The target is V-type ATP synthase subunit D from Haemonchus contortus.

Target sequence: MSYKLTTPKRRLTYYSGKLETLITRYKAEGLETVMLPDEEKEISHNAARGKLQRLGERVGTIETTTTKIEEKLKDYAEAIDSLAEPSPKDVEDFERYSSRGEDAMSMAFDYTLQLQARIRAFDRRTQASQNILTRAEQNAPQMSP

Starting antibody Fv, numbered sequentially along each chain: VH: QVQLKESGPGLVAPSQSLSITCTVSGFSLTNSLVNWVRQPPGKGLEWLGMIIGGKTTVYNSALKSRLSISKDNSKSQVFLKMNSLHTDDTARYYCARNNSPRRDYWGQGTTLTVSS VL: DIQMTQSPASLSASVGETVTITCRASGNIDNKLAWYQQKQGKSPQLLVYYASNLADGVPSRFSGSGSGTQYSLKINSLQPEDFGSYYCQHIEFLPRTFGGGTKLEIK

Folding the sequences together gives this model.
């Protein structure tokens, strides 16, 4: 039993669990998904900006957590290399803990693709609304004093 | 989209050395355990060894003196080298990311024939 | 080193039958056993890990059981795609070793 592996395992477990929890919570909230069916209705610039900000914050938090998982996976690999000889348990643990981290990052990547598609959809609607408003302002009749 | 692919010389003379390259994609080689397995024609699977981390290796006890496994993370490649080849070393050689609790990935394997 | 003794070496069965393959370890491997399937001309694929858990995508007609030194793979209601070779492997100790294999052929 090598104490050199205790900290890498604990840290990788923490960030893997954090990412799993974030994705589960974000999907359960469902805020941005529920709004998609009603996008054809009129939407204000402020409401669109608020949604884009929230989606961007989720993407940023996921990316930061993913980077931490990658860092802790590297730390764990380096800790394994510091051993004279790994035990069978050391090998089994490395594979199990690393697989959990990789699975969490894969799930996060899939969710991020959904968020990016949503961001693009809001951007397109926001731009279309602005183009219509700008065109209407350019064509407005001149007011007589 | 995890993939592994072996490439090697195909035919080698006895007493010479073997070098087989496993090229991986779709996962970080730095963070992964890679196994080498061979299968002689018409026979079962034989575990050859593995590399974990950057340099930590474990080998089949009977072949340990002739085997060397290494990797180059920047090229996404794992290397199997075997010295003092004998005709009994004729086999299909696989690299695999296995011993994961839930799933594994294998290359298609490459055939080595050791013959005069 | 732990040796894995797998039986039978060869087995003939018809579609729809149920078959059982066994694997004995020379020492206690504490359920750290995997089962692999290899179809003719293809690479092996994981079926069962930790003696009894199905790998992702494996049909429920496959099941693993056992403890200590004795383990079994059961295939219910054989399908045409199930014919091929099966191997056990222990992962409790180093070096890791495979059983000798079982070739499952259509009767």
């Amino acid at each position: 039993m090598s104490y050199k592996l205790t900290t890498p395992k604990r840290r990788l477990t923490y960030y893997s669990g954090k990412l799993e929890t974030l994705i589960t919570r974000y999907k359960a909230e469902g805020l941005e998904t529920v709004m998609l069916p009603d996008e054809e209705k009129e939407i204000s610039h402020n409401a669109a900006r608020g949604k884009l900000q929230r989606l961007g914050e989720r993407v940023g938090t996921i990316e930061t957590t993913t980077t931490k998982i990658e860092e802790k996976l590297k730390d764990y690999a380096e800790a394994i290399d510091s051993l004279a000889e790994p035990s069978p348990k050391d090998v089994e643990d490395f594979e199990r803990y690393s697989s959990r981290g990789e699975d969490a990052m894969s799930m996060a990547f899939d969710y991020t693709l959904q968020l990016q598609a949503r961001i693009r959809a809001f951007d397109r609607r926001t731009q279309a609304s602005q183009n219509i408003l700008t065109r209407a302002e350019q064509n407005a009749p001149q007011m007589s004093p | 989209q995890v993939q592994l692919k072996e490439s090697g010389p195909g035919l080698v003379a006895p007493s010479q050395s073997l070098s087989i390259t496993c090229t991986v994609s779709g996962f970080s080689l730095t963070n992964s355990l890679v196994n080498w397995v061979r299968q002689p024609p018409g026979k079962g699977l034989e575990w050859l060894g593995m590399i974990i981390g950057g340099k930590t290796t474990v080998y089949n006890s009977a072949l340990k003196s002739r085997l060397s496994i290494s990797k180059d993370n920047s090229k996404s490649q794992v290397f199997l080298k075997m010295n003092s080849l004998h005709t009994d070393d004729t086999a299909r050689y696989y690299c695999a990311r296995n011993n994961s609790p839930r799933r594994d990935y294998w290359g298609q394997g490459t055939t080595l024939t050791v013959s005069s | 080193d732990i040796q894995m003794t797998q039986s039978p070496a060869s087995l003939s069965a018809s579609v729809g039958e149920t078959v059982t393959i066994t694997c004995r370890a020379s020492g206690n491997i504490d359920n750290k056993l995997a089962w692999y399937q290899q179809k003719q001309g293809k690479s092996p694929q994981l079926l069962v890990y930790y003696a009894s858990n199905l790998a992702d995508g494996v049909p429920s007609r496959f099941s693993g059981s056992g403890s200590g030194t004795q383990y079994s793979l059961k295939i219910n209601s054989l399908q045409p795609e199930d014919f091929g070779s099966y191997y056990c492997q222990h992962i409790e100790f180093l070096p890791r070793t495979f059983g000798g294999g079982t070739k499952l052929e259509i009767k």

All structures and outcomes here are computed, not measured, and come from assessing the interface of predicted complexes.

## Design 1: heavy 52

Heavy I52Y replaces a CDR-H2 isoleucine that rests against target I80, V91 and F94. The swap probably leaves the binder binding far less tightly. No reliable pose emerges, suggesting that tyrosine is too bulky for this hydrophobic patch. The starting antibody remains the current lead.

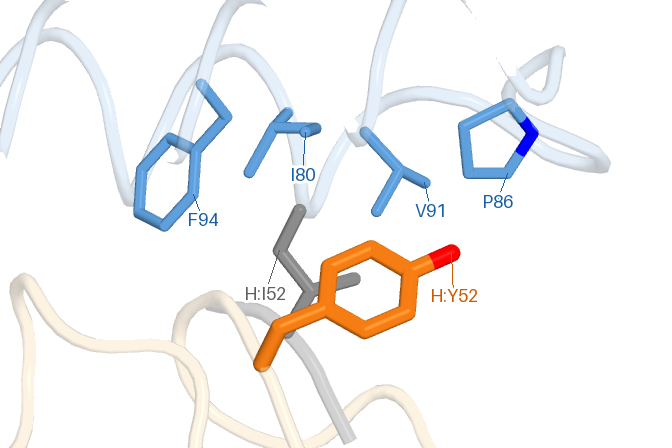
Heavy I52Y near target I80, V91 and F94, with the old side chain gray, the new orange and target residues blue. Throughout, dashed lines are the polar contacts of just the one model drawn; a bond that most other predictions lack is treated as absent in the text.

## Design 2: CDR-H2 and light 50

Heavy G53V, G54K and K55N accompany light Y50R. Heavy G53 grazes target A77 and D81, the next two backbones hydrogen-bond to D81, and light Y50 hydrogen-bonds to target E92. The model says these swaps weaken the interface. Heavy V53 adds packing, but heavy I52 loses target I80. Light R50 forms a salt bridge with E92 yet lies near light R96, so repulsion may contribute.

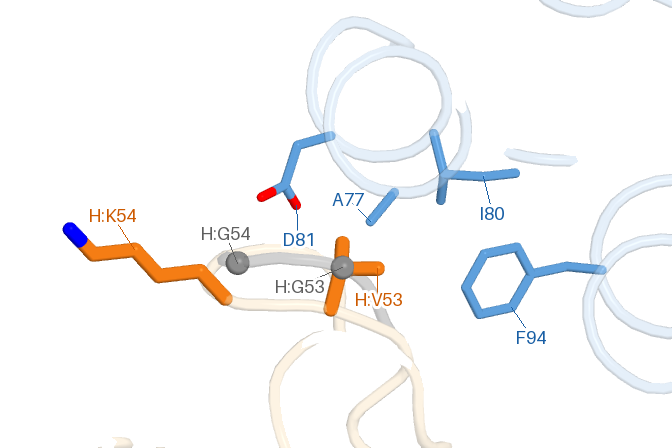
Heavy G53V and G54K near target A77, I80, D81 and F94.

## Design 3: heavy 33

Heavy L33V shortens a CDR-H1 residue that only brushes target V91 and F94. Predicted binding improves, making this the current lead. Valine packs against target F94 and E95, while heavy N31 trades its hydrogen bond to the target K74 backbone for one to E102. The smaller side chain may let the loop settle closer.

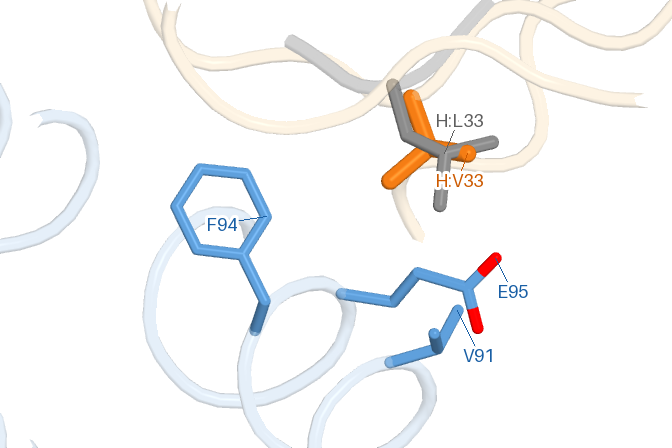
Heavy L33V near target V91, F94 and E95.

## Design 4: heavy 31

Heavy N31S alters the asparagine touching target L73 and hydrogen-bonding to E102. The likely result is worse binding. Serine keeps L73 but loses the bond, perhaps because it cannot reach in this pose.

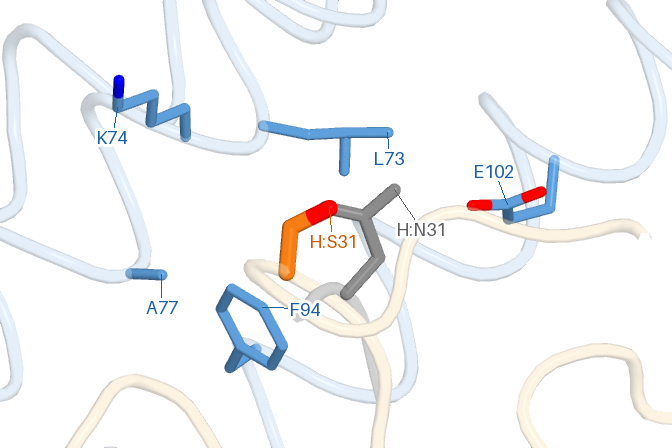
Heavy N31S near target L73, K74 and E102.

## Design 5: heavy 33, 50, 52 and light 93

Heavy V33W, M50Y and I52Y change residues that together cover target I80, V91, F94 and E95; light F93A removes a ring skimming target P88. Predicted affinity is far lower than the current lead's. No dependable pose forms. Crowding is plausible, but I52Y alone already has this effect, so the other swaps cannot be judged.

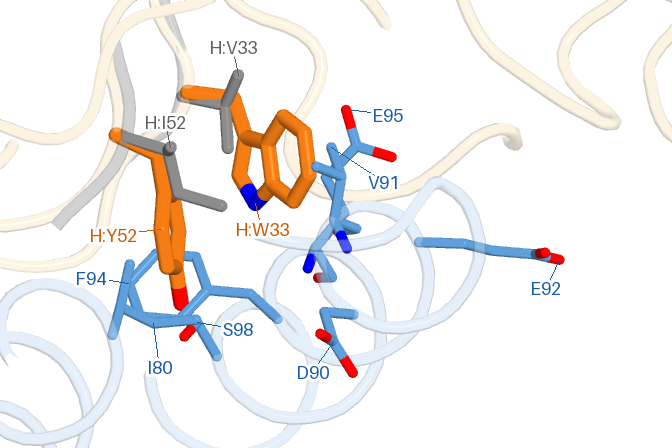
Heavy I52Y and V33W, laid onto the earlier pose, near target I80, V91, F94 and E95.

## Design 6: light 93

Light F93L changes only that CDR-L3 ring at the edge of target P88. The binder probably holds the target less tightly. The pose shifts, leaving leucine grazing target E92. Heavy R97 gains a salt bridge to target E102, but heavy N31 loses its bond there and heavy M50 leaves V91. The ring may help orient the antibody indirectly.

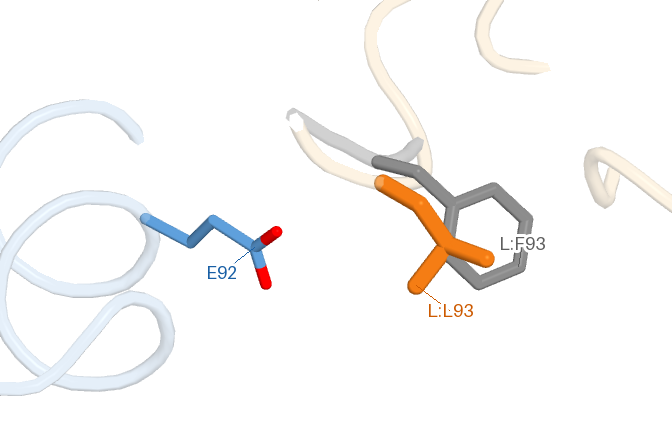
Light F93L near target E92, with the old binder laid onto the new pose.

## Design 7: CDR-H3, light 50 and 94

Heavy N99S and S100G alter residues beside target S99, which the heavy N99 backbone hydrogen-bonds. Light Y50F removes the hydroxyl bonded to target E92, and light L94T replaces a leucine against P88. The modelled interface weakens. Heavy G100 takes over the backbone bond, but light F50 only grazes E92, light T94 makes no lasting contact, and heavy N31 releases E102. Any of these losses could contribute.

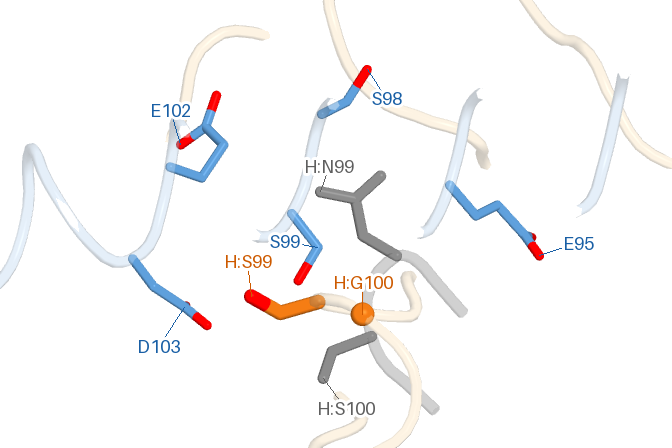
Heavy N99S and S100G near target E95, S99 and D103.

## Design 8: light 32

Light K32Y replaces a CDR-L1 lysine that forms a salt bridge with target E92. Predicted binding is severely impaired. Tyrosine packs against E92 and hydrogen-bonds to it, but a neutral ring apparently cannot replace the charge pairing. Heavy N31 also loses target E102.

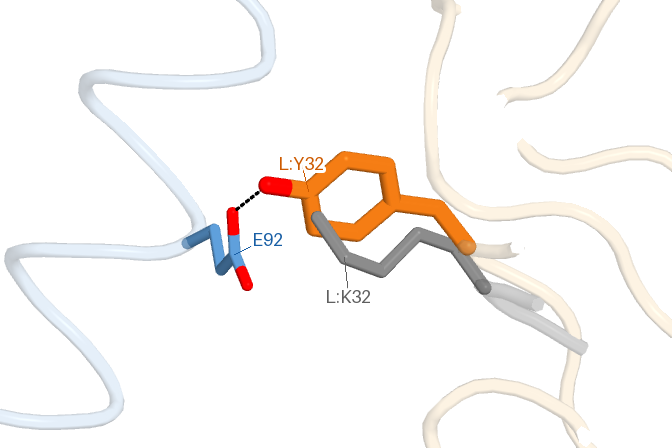
Light K32Y beside target E92.

## Design 9: heavy 52, 54, 99 and light 94

Heavy I52S, G54Y and N99Y join light L94F. The old residues contact, respectively, the target's I80/V91/F94 patch, D81, S99 and P88. Binding is likely about the same, and the current lead stays. Heavy S52 retains only F94 and heavy Y99 loses the S99 bond, while heavy Y54 packs against target A77 and D81, and light F94 covers target S87, P88 and V91. Gains and losses may cancel.

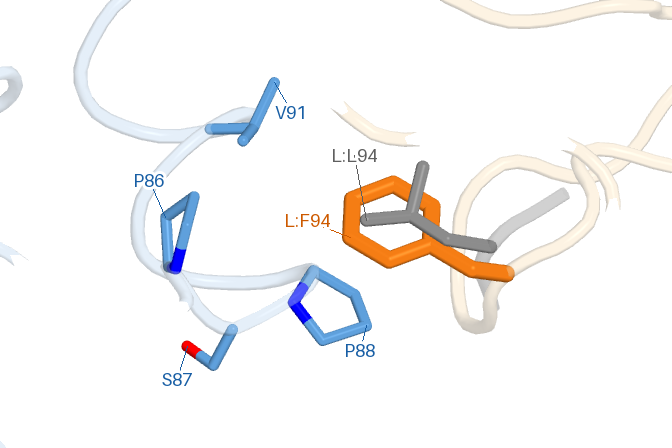
Light L94F near target S87, P88 and V91.

## Design 10: heavy 55

Heavy K55A trims a residue whose backbone hydrogen-bonds to target D81. Expected affinity falls below the current lead's. That bond survives, but the one from the heavy T56 backbone disappears. Lysine may support the loop's placement or favorably offset the nearby negative charge.

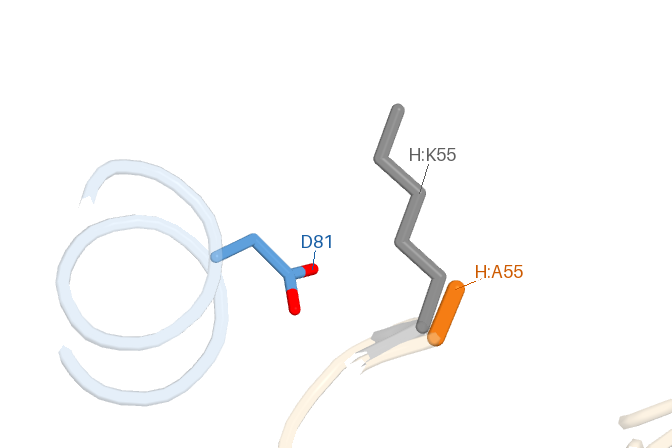
Heavy K55A beside target D81.

## Design 11: heavy 98 and light 50, 93, 96

Heavy N98L and light Y50T, F93G and R96N come together. Heavy N98 brushes target E95, light Y50 bonds to E92, light F93 skims P88, and light R96 forms a salt bridge with E95. The variant probably binds far less tightly. Light T50 loses contact, and the other new residues merely graze the target. Weaker engagement of both glutamates is a plausible cause, though no swap is isolated.

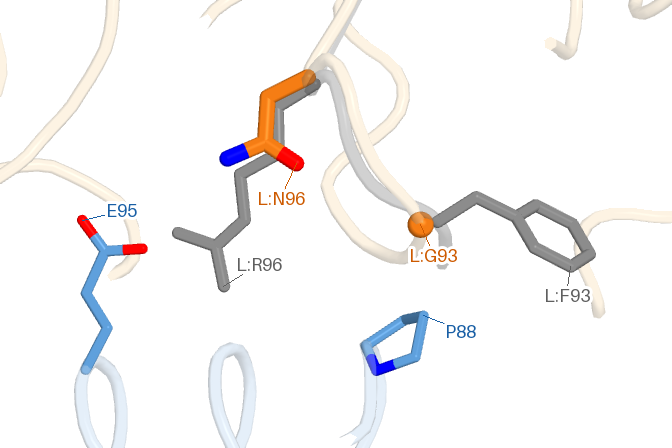
Light R96N and F93G near target P88 and E95, with the old binder laid onto the new pose.

## Design 12: heavy 52, 99 and light 93, 94

Heavy I52Y and N99Q change contacts with the target's hydrophobic patch and S99, while light F93M and L94R change those at target P88. The model gives a much weaker interface. As in every design carrying I52Y, no trustworthy pose appears, so little can be learned about the accompanying swaps.

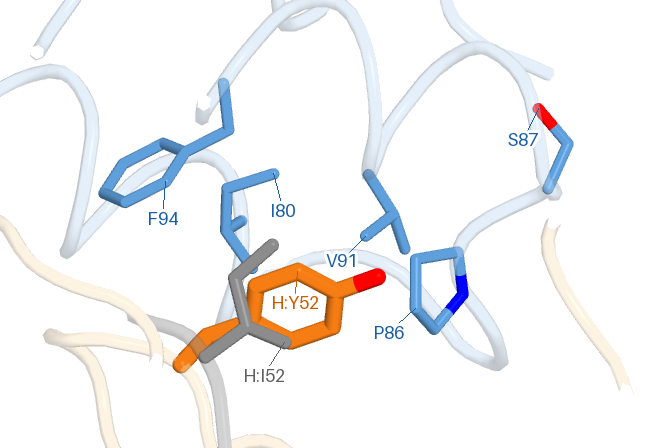
Heavy I52Y, laid onto the earlier pose, near target I80, V91 and F94.

## Design 13: heavy 31, 56, 103 and light 96

Heavy N31S, T56S and R103K accompany light R96A. Heavy N31 touches target L73 and E102, heavy T56 contacts I80, D81 and P86, heavy R103 brushes D103, and light R96 pairs with E95. Predicted binding improves, and this becomes the current lead.

Heavy S31 now hydrogen-bonds to target E102, and heavy S56 keeps only its backbone bond to D81. Heavy K103 and light A96 make no steady contact. Heavy V33 trades target F94 for V91 and bonds through its backbone to E95, while heavy V58 reaches P86. The group may allow better seating; since N31S alone is predicted to hurt, its effect seems to depend on context.

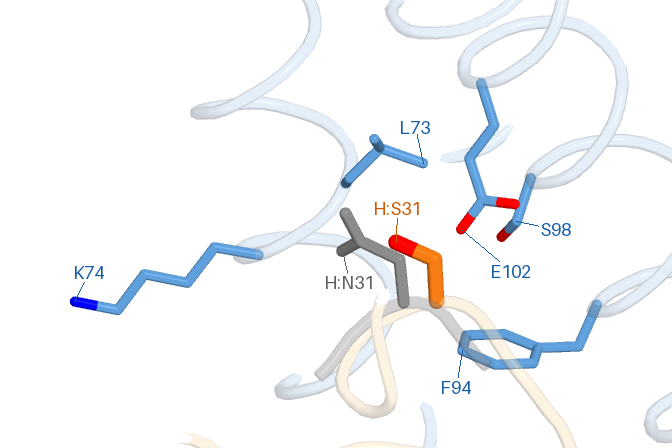
Heavy N31S near target L73, F94 and E102.

## Design 14: heavy 97

Heavy R97W replaces a CDR-H3 arginine that forms a salt bridge with target E95 and hydrogen-bonds to S99. Worse binding is likely. Tryptophan makes no stable contact, and heavy V33 loses its E95 bond, suggesting that the arginine anchors this region.

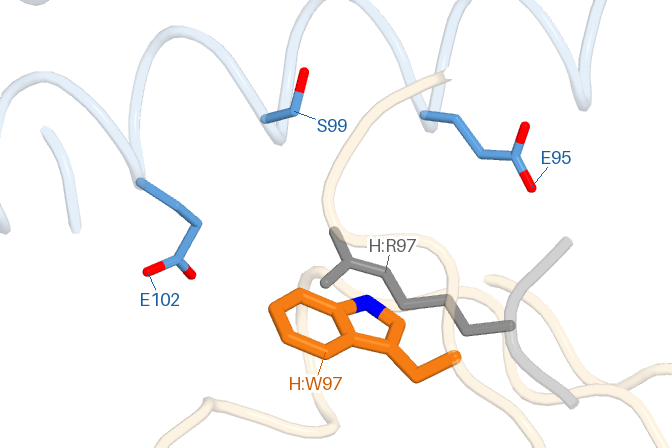
Heavy R97W near target E95, S99 and E102.

## Design 15: heavy 97 again

Heavy R97I puts a smaller hydrophobic residue in place of the same partner of target E95 and S99. Predicted affinity is lower than the current lead's. Isoleucine also makes no steady contact, and the heavy V33 bond again disappears. Together, these swaps implicate lost charge and hydrogen bonding more than excess bulk.

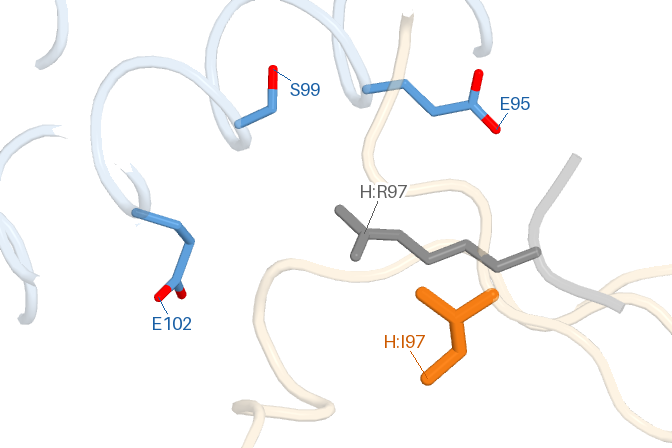
Heavy R97I near target E95, S99 and E102.

## Design 16: light 94

Light L94W enlarges the CDR-L3 residue resting on target P88. The binder probably grips more tightly, and this becomes the current lead. Tryptophan spreads across target E85, S87, P88 and V91 and hydrogen-bonds to the P86 backbone. Its broad ring and NH donor appear well suited to this proline-rich loop.

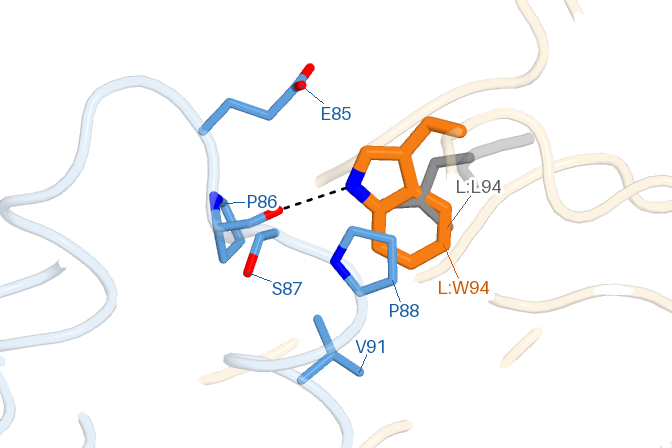
Light L94W near target E85, P86, S87, P88 and V91.

## Design 17: light 50

Light Y50W replaces the CDR-L2 tyrosine that packs against and hydrogen-bonds to target E92. The modelled interface is about as strong, so the current lead stays. Tryptophan keeps both interactions, suggesting that either aromatic donor serves.

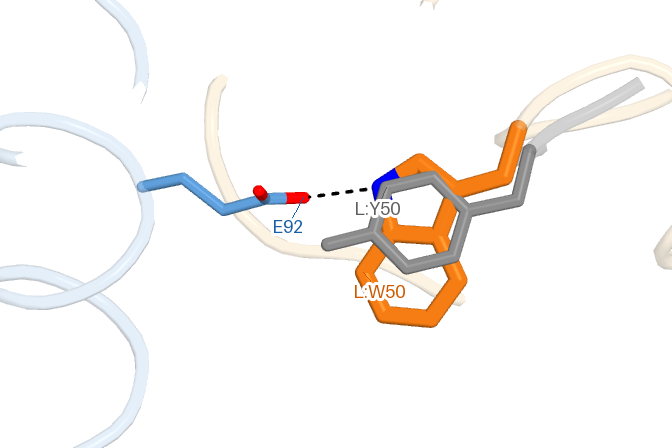
Light Y50W beside target E92.

## What the target wants

Design 16 is the best overall, with far better predicted binding than the start. It carries heavy N31S, L33V, T56S and R103K, and light L94W and R96A.

Final sequence: VH: QVQLKESGPGLVAPSQSLSITCTVSGFSLTSSVVNWVRQPPGKGLEWLGMIIGGKSTVYNSALKSRLSISKDNSKSQVFLKMNSLHTDDTARYYCARNNSPRKDYWGQGTTLTVSS VL: DIQMTQSPASLSASVGETVTITCRASGNIDNKLAWYQQKQGKSPQLLVYYASNLADGVPSRFSGSGSGTQYSLKINSLQPEDFGSYYCQHIEFWPATFGGGTKLEIK

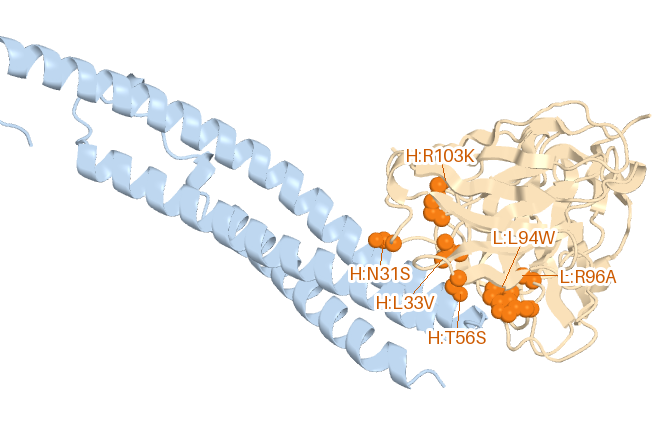
The final complex, with the target pale blue, the binder pale orange and side chains differing from the start as orange spheres.

The predictions favor compact hydrophobic residues against target I80, V91 and F94, supplied by heavy V33, M50 and I52, and a broad aromatic donor, light W94, over the loop from target E85 to P88. Around these, they favor polar partners for the target's acids: the heavy 54–56 backbone for D81, tyrosine or tryptophan at light 50 for E92, heavy R97 for E95, and a hydrogen-bond donor at heavy 31 for E102.

They disfavor tyrosine at heavy 52, hydrophobic replacements for heavy R97, and the swaps heavy K55A, light K32Y and light F93L, although neither light K32 nor F93 is a main contact in the final complex. Not every salt bridge needs keeping: the favored design gives up the one from light R96 while heavy R97 holds target E95.